A nanobody against Synechococcus exoribonuclease II

The target is exoribonuclease II from an unclassified Synechococcus, possibly a single domain: MREGLTIAREDQRHWQQVWFERHQSHQWPVDFLRWLRPQDRLGLVRLDELAMDVAAECPAGSLPGDALLLRVDQVDSQCDQLRLLALAR

The starting nanobody, numbered sequentially: EVQLQASGGGLVQAGGSLRLSCAASRSISLLAQMGWYRQAPGKQRELVASITSSGSTYYPDSVKGRFAISRDNAENTVYLQMNSLKPEDTAVYYCNTLTYWAQDFWGQGTQVTVSS

A model of the two together, with the target as the first chain:
């Protein structure tokens, strides 16, 4: 049971990582839902095109319902880090 | 699910240093943010350090300049270096992560006790 759940989560992360890697330069409309970590400017945004909600860096002062543009940003070649950035439209 | 294991707590005299470690069960290079929180008896849990996937860090004024958070992606570990410790730093320290799917996972606490 636990091994099956672990495998399922690894599969989900793999497909999401492949999606981000293939779309690094694209911008998608998202809606700002709420703050998750305001001190880090991390908010929850809804990406309707893929039917998912994701954590992303968002503009200060964002309010529920704000329309933003999501992009994938890889910011540290030494660490292979992924960064999701939502910008004001 | 992300499992977090915090370690490195202990008893130290005021002015001393400790380094806490938080090992993750998944690659930390794909986590949106990791943080350290502390809770003293009778007080609310408070954030003391965080680091984002981009490497941006945050510290409240109570620890700024004394605490430093860092990541080691190869070891899937986040560290909290605590210097110039004061008795008011005495607390249970917890590590936490936020995934890109907006899930929070918490580690077990590690006790830090600073004697005068």
């Amino acid at each position: 049971m636990r091994e099956g759940l672990t495998i399922a989560r690894e599969d989900q992360r793999h497909w999401q990582q492949v999606w981000f890697e293939r779309h690094q330069s694209h911008q998608w409309p998202v809606d700002f839902l709420r703050w998750l970590r305001p001190q880090d400017r991390l908010g929850l945004v809804r990406l309707d095109e893929l039917a998912m909600d994701v954590a992303a860096e968002c503009p200060a002062g964002s309010l529920p319902g704000d329309a933003l543009l999501l992009r994938v940003d890889q910011v540290d070649s030494q660490c292979d880090q992924l960064r999701l950035l939502a910008l004001a439209r | 699910e992300v499992q977090l294991q915090a370690s490195g707590g202990g008893l130290v005299q005021a002015g001393g240093s400790l380094r806490l470690s938080c090992a993750a069960s998944r690659s930390i290079s794909l986590l949106a943010q990791m943080g350290w929180y502390r809770q003293a008896p009778g007080k609310q849990r408070e954030l003391v350090a965080s680091i984002t996937s981009s490497g941006s860090t945050y510290y409240p004024d109570s620890v700024k300049g004394r605490f430093a958070i860092s990541r080691d992606n190869a070891e899937n570990t986040v560290y909290l270096q605590m210097n110039s410790l004061k008795p008011e730093d005495t607390a249970v320290y917890y590590c936490n992560t936020l995934t890109y799917w907006a899930q929070d996972f918490w580690g077990q606490g590690t006790q830090v006790t600073v004697s005068s």

All structures and binding outcomes here come from a model, and none is measured.

Round 1 makes the swaps S29Q, S50G and Y58I. In predicted binding, this variant falls far short of the starting design, our template. The original S29 rests against target Q81, S50 hydrogen-bonds to target D40, and Y58 lies against target Q39. Glycine cannot supply that hydrogen bond, but the variant has no reliable placement to check this against.

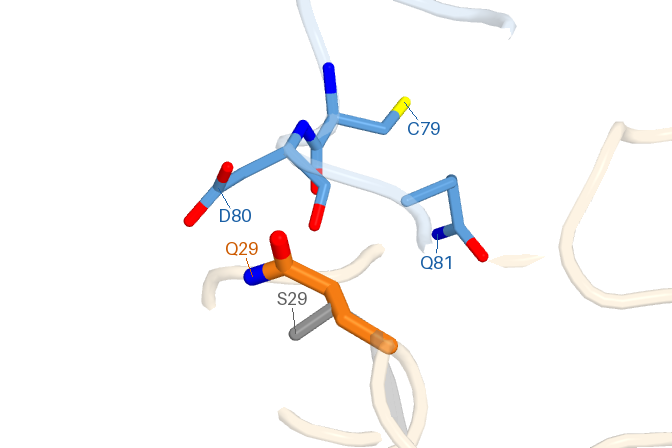
S29Q overlaid on the template's pose near target C79, D80 and Q81, with the old side chain gray, the new orange and target residues blue. In every panel, a dashed line is a polar contact in that particular model; only those that persist from model to model count as bonds in the text.

In round 2, think of R26E, S29L, L98V and Y100W as a predicted upgrade to binding. In CDR1, R26 pairs with target E10 but sits near the like-charged target R13, whereas E26 forms a salt bridge with that arginine. L29 stays against target Q81 and adds a backbone hydrogen bond to target L82, while S27 gains one to the backbone of target D80.

In CDR3, V98 gives up target L36 but keeps target R37 and L42. W100 retains the tyrosine's hydrogen bonds to the target backbone at A55 and L82, and extends its packing from target L82 and L84 to A55 and R83. The larger ring plausibly covers this mostly hydrophobic patch better, though no swap is isolated. All four pass into the new template.

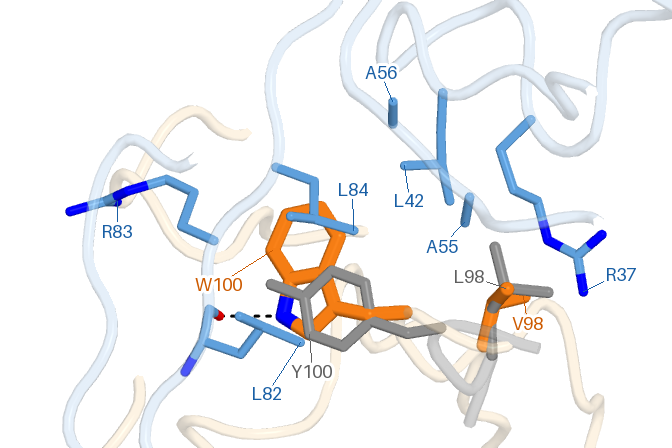
Y100W and L98V among target R37, L42, A55, L82 and L84.

Round 3 changes the binder by Q33E, S54F and W101A. What follows is severe impairment of predicted binding, with no dependable complex. Q33 hydrogen-bonds to target D40, which would probably repel a glutamate. W101 lies against target R13, Q17 and L82 and hydrogen-bonds to target Q16, a span alanine cannot cover.

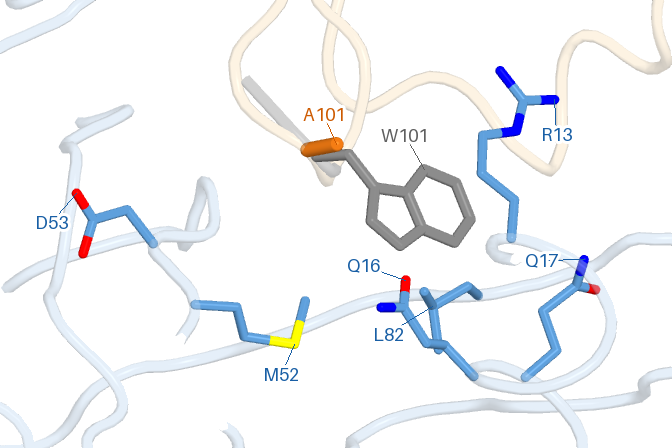
W101A on the template's pose, with target R13, Q16, Q17 and L82.

In round 4, modelled binding after S27H, S53M, S54N and Y58S is far worse than the template's. H27 and M53 trade hydrogen bonds to target D80 and R83, respectively, for packing. N54 remains peripheral, and S58 hardly reaches target Q39, where the tyrosine rested. The added packing apparently cannot repay these losses.

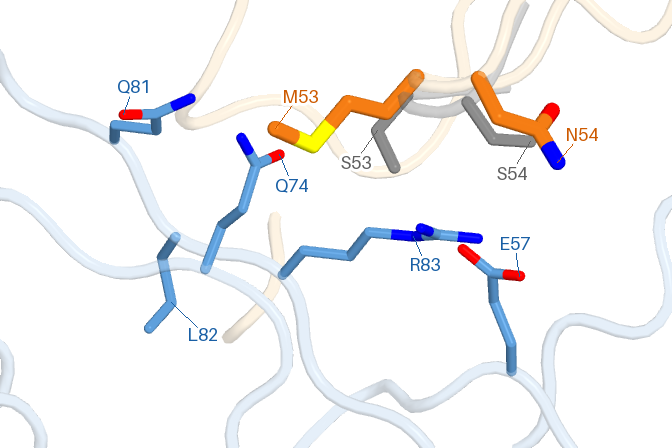
S53M and S54N near target E57, Q81, L82 and R83.

Engineered into the template in round 5, S27I, S50Y, N96E and W101L loosen predicted binding sharply. The four original residues hydrogen-bond to target D80, D40, R37 and Q16, respectively. Isoleucine and leucine lack polar groups, and tyrosine may crowd the serine's site, but without a trustworthy structure this is inference.

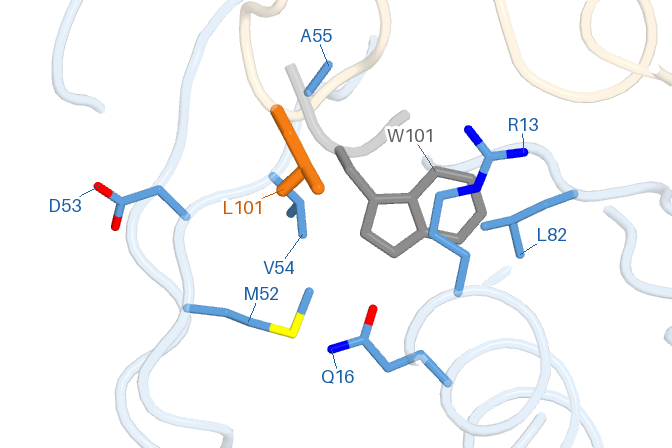
W101L on the template's pose, with target R13, Q16 and L82.

With L30M, S50T and T52S in round 6, computed affinity falls. M30 adds contact with target L82 and T50 keeps its hydrogen bond to target D40, but S52 only grazes that aspartate, and W101 loses target Q17. The methyl group of T52 may matter, although the contacts do not settle the cause.

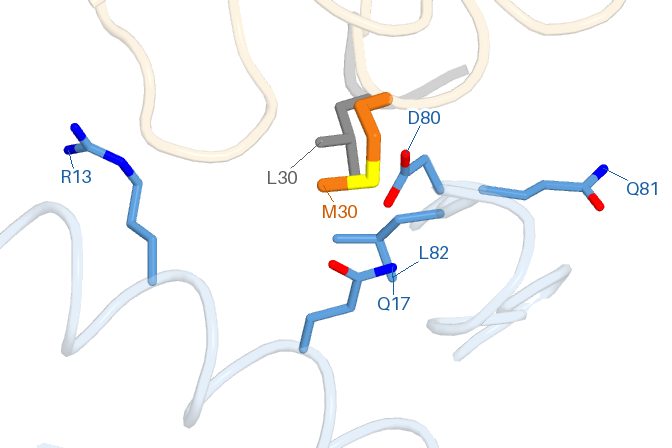
L30M beside target Q17, D80, Q81 and L82.

Round 7's variant, carrying A32D, V98I and T99S, badly underperforms the template in predicted binding and cannot be placed with confidence. A32 and V98 both touch target L42, while T99 only brushes target A55. A charge beside that leucine is probably costly, and isoleucine may fit poorly.

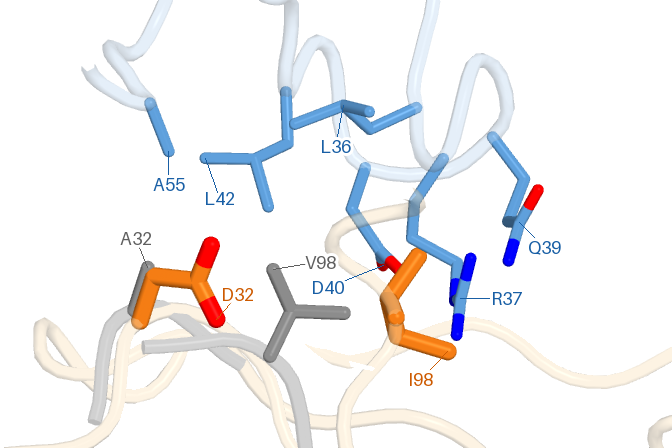
V98I and A32D on the template's pose, with target R37, D40 and L42.

In round 8, think of L29Q, L30F, V98I and A102R as a major downgrade to predicted binding. The template's L29 and L30 lean on target Q81, and A102 sits at the edge of target L36, L44 and A55. Arginine seems ill suited to that nonpolar patch, but no reliable complex emerges to confirm it.

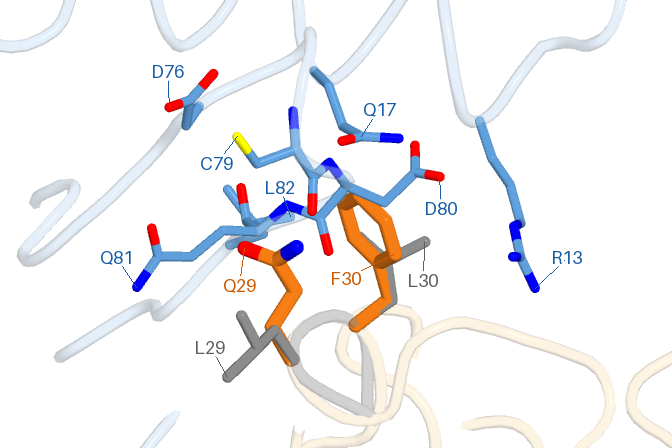
L30F and L29Q on the template's pose, with target Q17, D80 and Q81.

Round 9 brings S54T, N96T and W100L, and a large impairment of modelled binding follows. The variant's position is uncertain, so the old contacts must guide us. S54 makes little contact, but threonine may not reach target R37 as N96 does, and leucine lacks both W100's broad face and its hydrogen-bond donor for target L82.

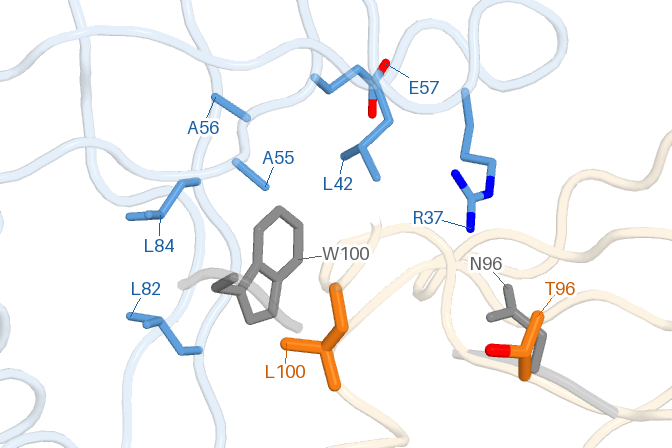
W100L and N96T on the template's pose, with target R37, A55, L82 and L84.

In round 10, expected binding after L30Y, Y58S, W100M and A102F is far below the template's, with no convincing placement. The swaps remove the rings lying against target Q39 and target L82 to L84. New rings at binder positions 30 and 102 apparently do not compensate.

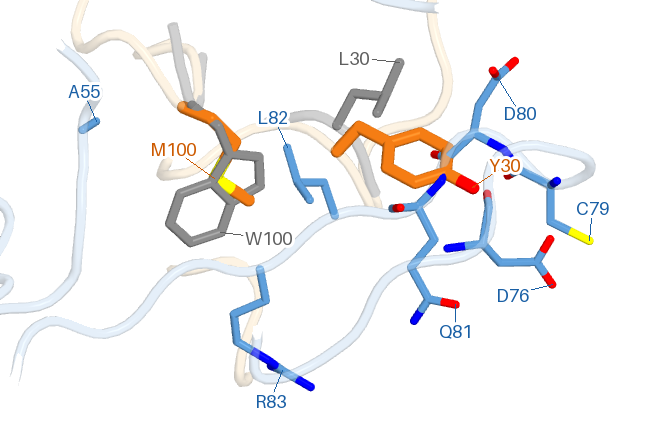
W100M and L30Y on the template's pose, with target A55, D80, Q81 and L82.

Built into the template in round 11, V98D, A102Y and Q103I greatly weaken predicted binding and leave the complex undefined. A102 and Q103 scarcely meet the target, whereas V98 sits against target R37 and L42. Aspartate might pair with the arginine, but burying it beside the leucine could cost more.

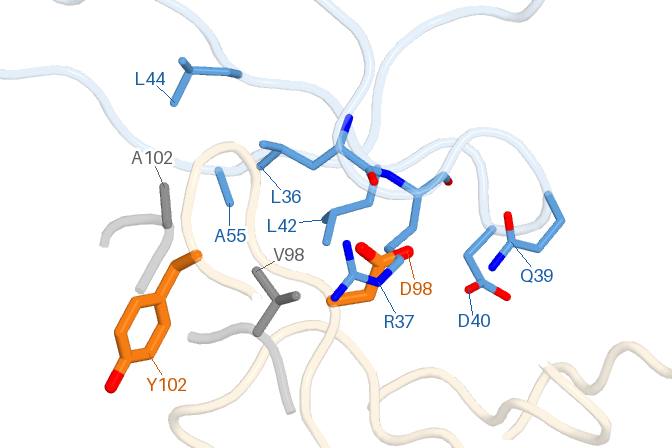
A102Y and V98D on the template's pose, with target L36, R37, L42 and L44.

With E26R, L29G and D104E in round 12, predicted affinity rises. The restored R26 now bridges target E10 and D80, replacing the glutamate's link to target R13. G29 loses its packing against target Q81 but keeps the backbone hydrogen bond to target L82, and L30 gains one to target D80. Glycine's flexibility may let the loop settle there. E104 preserves the salt bridge to target R37, and Q103 gains a hydrogen bond to target R13. Credit belongs to the combination, which becomes the template.

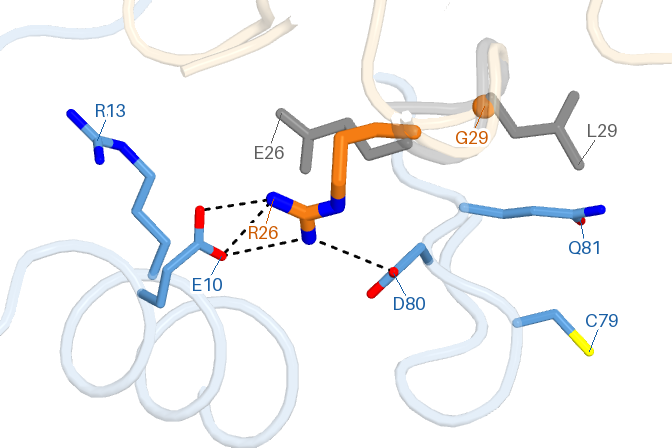
L29G and E26R near target E10, R13, D80 and Q81.

Round 13's variant, with S27I, L30E, S53T and V98P, trails the template by a wide margin in predicted binding. Its geometry is unreliable, but there are several suspects. Isoleucine cannot reproduce S27's hydrogen bond to target D80, E30 brings a like charge toward that aspartate, and proline may distort the binder's backbone opposite target R37 and L42.

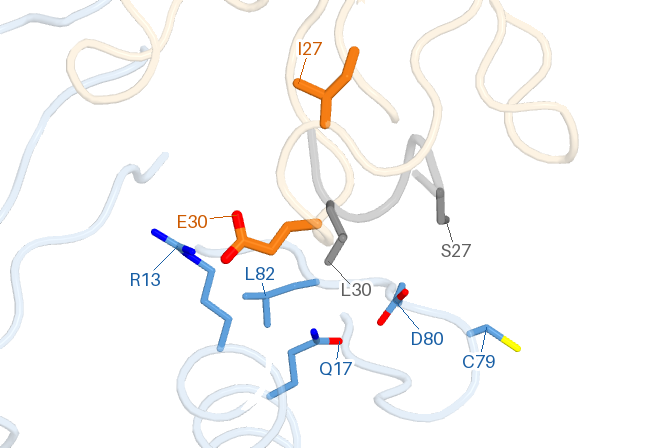
L30E and S27I on the template's pose, with target Q17, D80 and L82.

In round 14, think of S27L, T52Y and S54A as a steep downgrade to computed binding, without a credible complex. S54 hardly engages target R83, but leucine removes the hydroxyl available to the backbone of target D80, and tyrosine may be too large where T52 meets target D40.

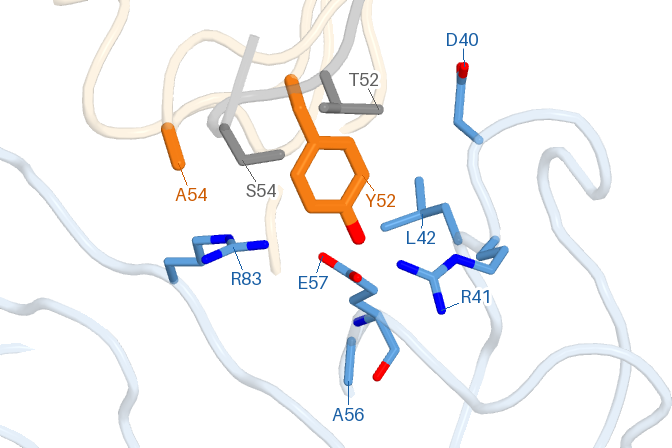
T52Y and S54A near target D40, E57 and R83.

Round 15 alters the binder by S27R, L30F and A102H, and predicted binding suffers. R27 makes a salt bridge to target D80, F30 spreads across target Q17 and D80 to L82, and H102 reaches target L44 and D53. However, positions 27 and 30 lose their hydrogen bonds to the backbone of target D80, and Q103 loses target R13. Those bonds may be worth more than the added contact.

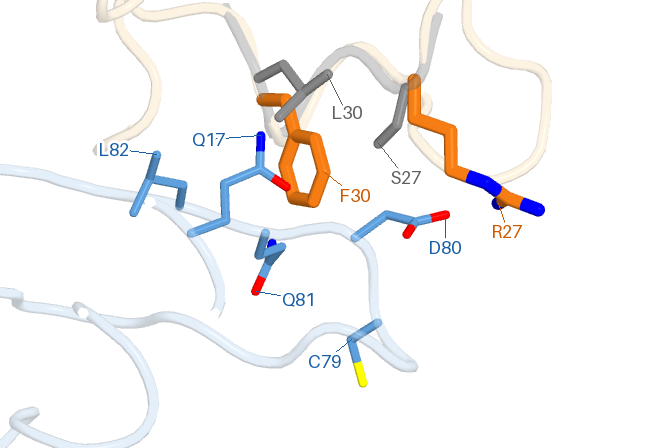
L30F and S27R beside target Q17, D80, Q81 and L82.

In round 16, predicted binding after G29L, W100Y and W101A is much worse than the template's. L29 regains target Q81, but Y100's packing shrinks to target L82, and A101 abandons target R13, Q16, Q17 and L82. R26 also loses target E10. Since L29 was tolerated earlier, the two lost tryptophans are the likelier cause.

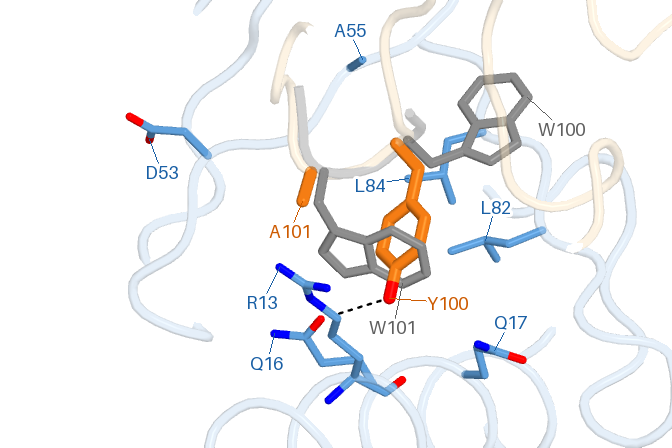
W100Y and W101A among target R13, Q16, Q17, A55 and L82.

Introduced in round 17, Q33R, S53W and V98Q loosen modelled binding drastically, leaving no dependable structure. Arginine might complement target D40, but it replaces a glutamine already hydrogen-bonded there. Tryptophan may crowd S53's partner, target R83, and Q98 puts a polar amide beside target L42.

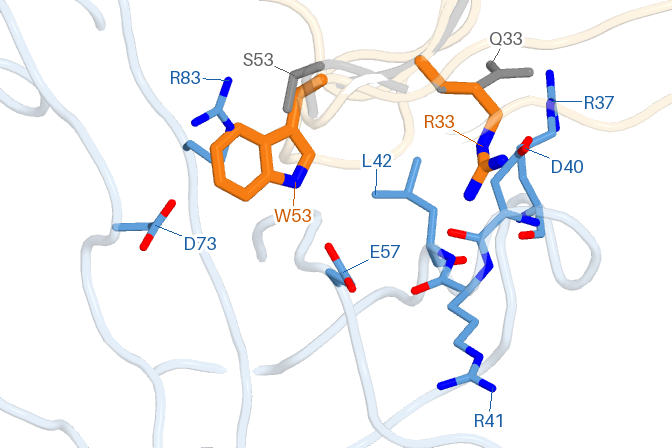
Q33R and S53W on the template's pose, with target R37, D40 and R83.

The best design is the round 12 template, which has a confidently predicted interface and differs from the start by S29G, L98V, Y100W and D104E: EVQLQASGGGLVQAGGSLRLSCAASRSIGLLAQMGWYRQAPGKQRELVASITSSGSTYYPDSVKGRFAISRDNAENTVYLQMNSLKPEDTAVYYCNTVTWWAQEFWGQGTQVTVSS

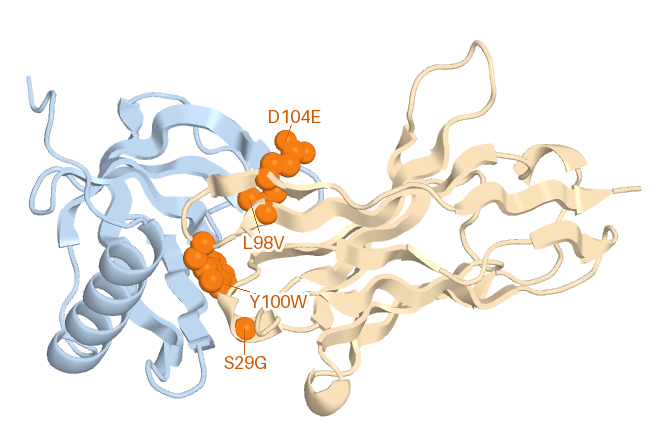
The final complex, with the target pale blue, the binder pale orange and side chains that differ from the start as orange spheres.

The predictions favor two broad aromatic side chains in CDR3: W100 against target A55 and L82 to L84, and W101 against the target helix bearing R13, Q16 and Q17. Around target R37 and L42 they favor small nonpolar A32 and V98, hydrogen-bonding N96 and an acid at binder position 104. CDR1 does best with R26 between target E10 and D80, and with S27, G29 and L30 hydrogen-bonded to the target backbone. Neutral polar Q33, S50 and T52 suit target D40, S53 suits target R83, and Y58 covers target Q39.

Because the swaps always come in groups, the cautions are inferences. The predictions disfavor shrinking the tryptophans, placing charged or polar groups against target L42, putting acids at binder positions 30 and 33, and trading small hydrogen-bonding residues for bulk.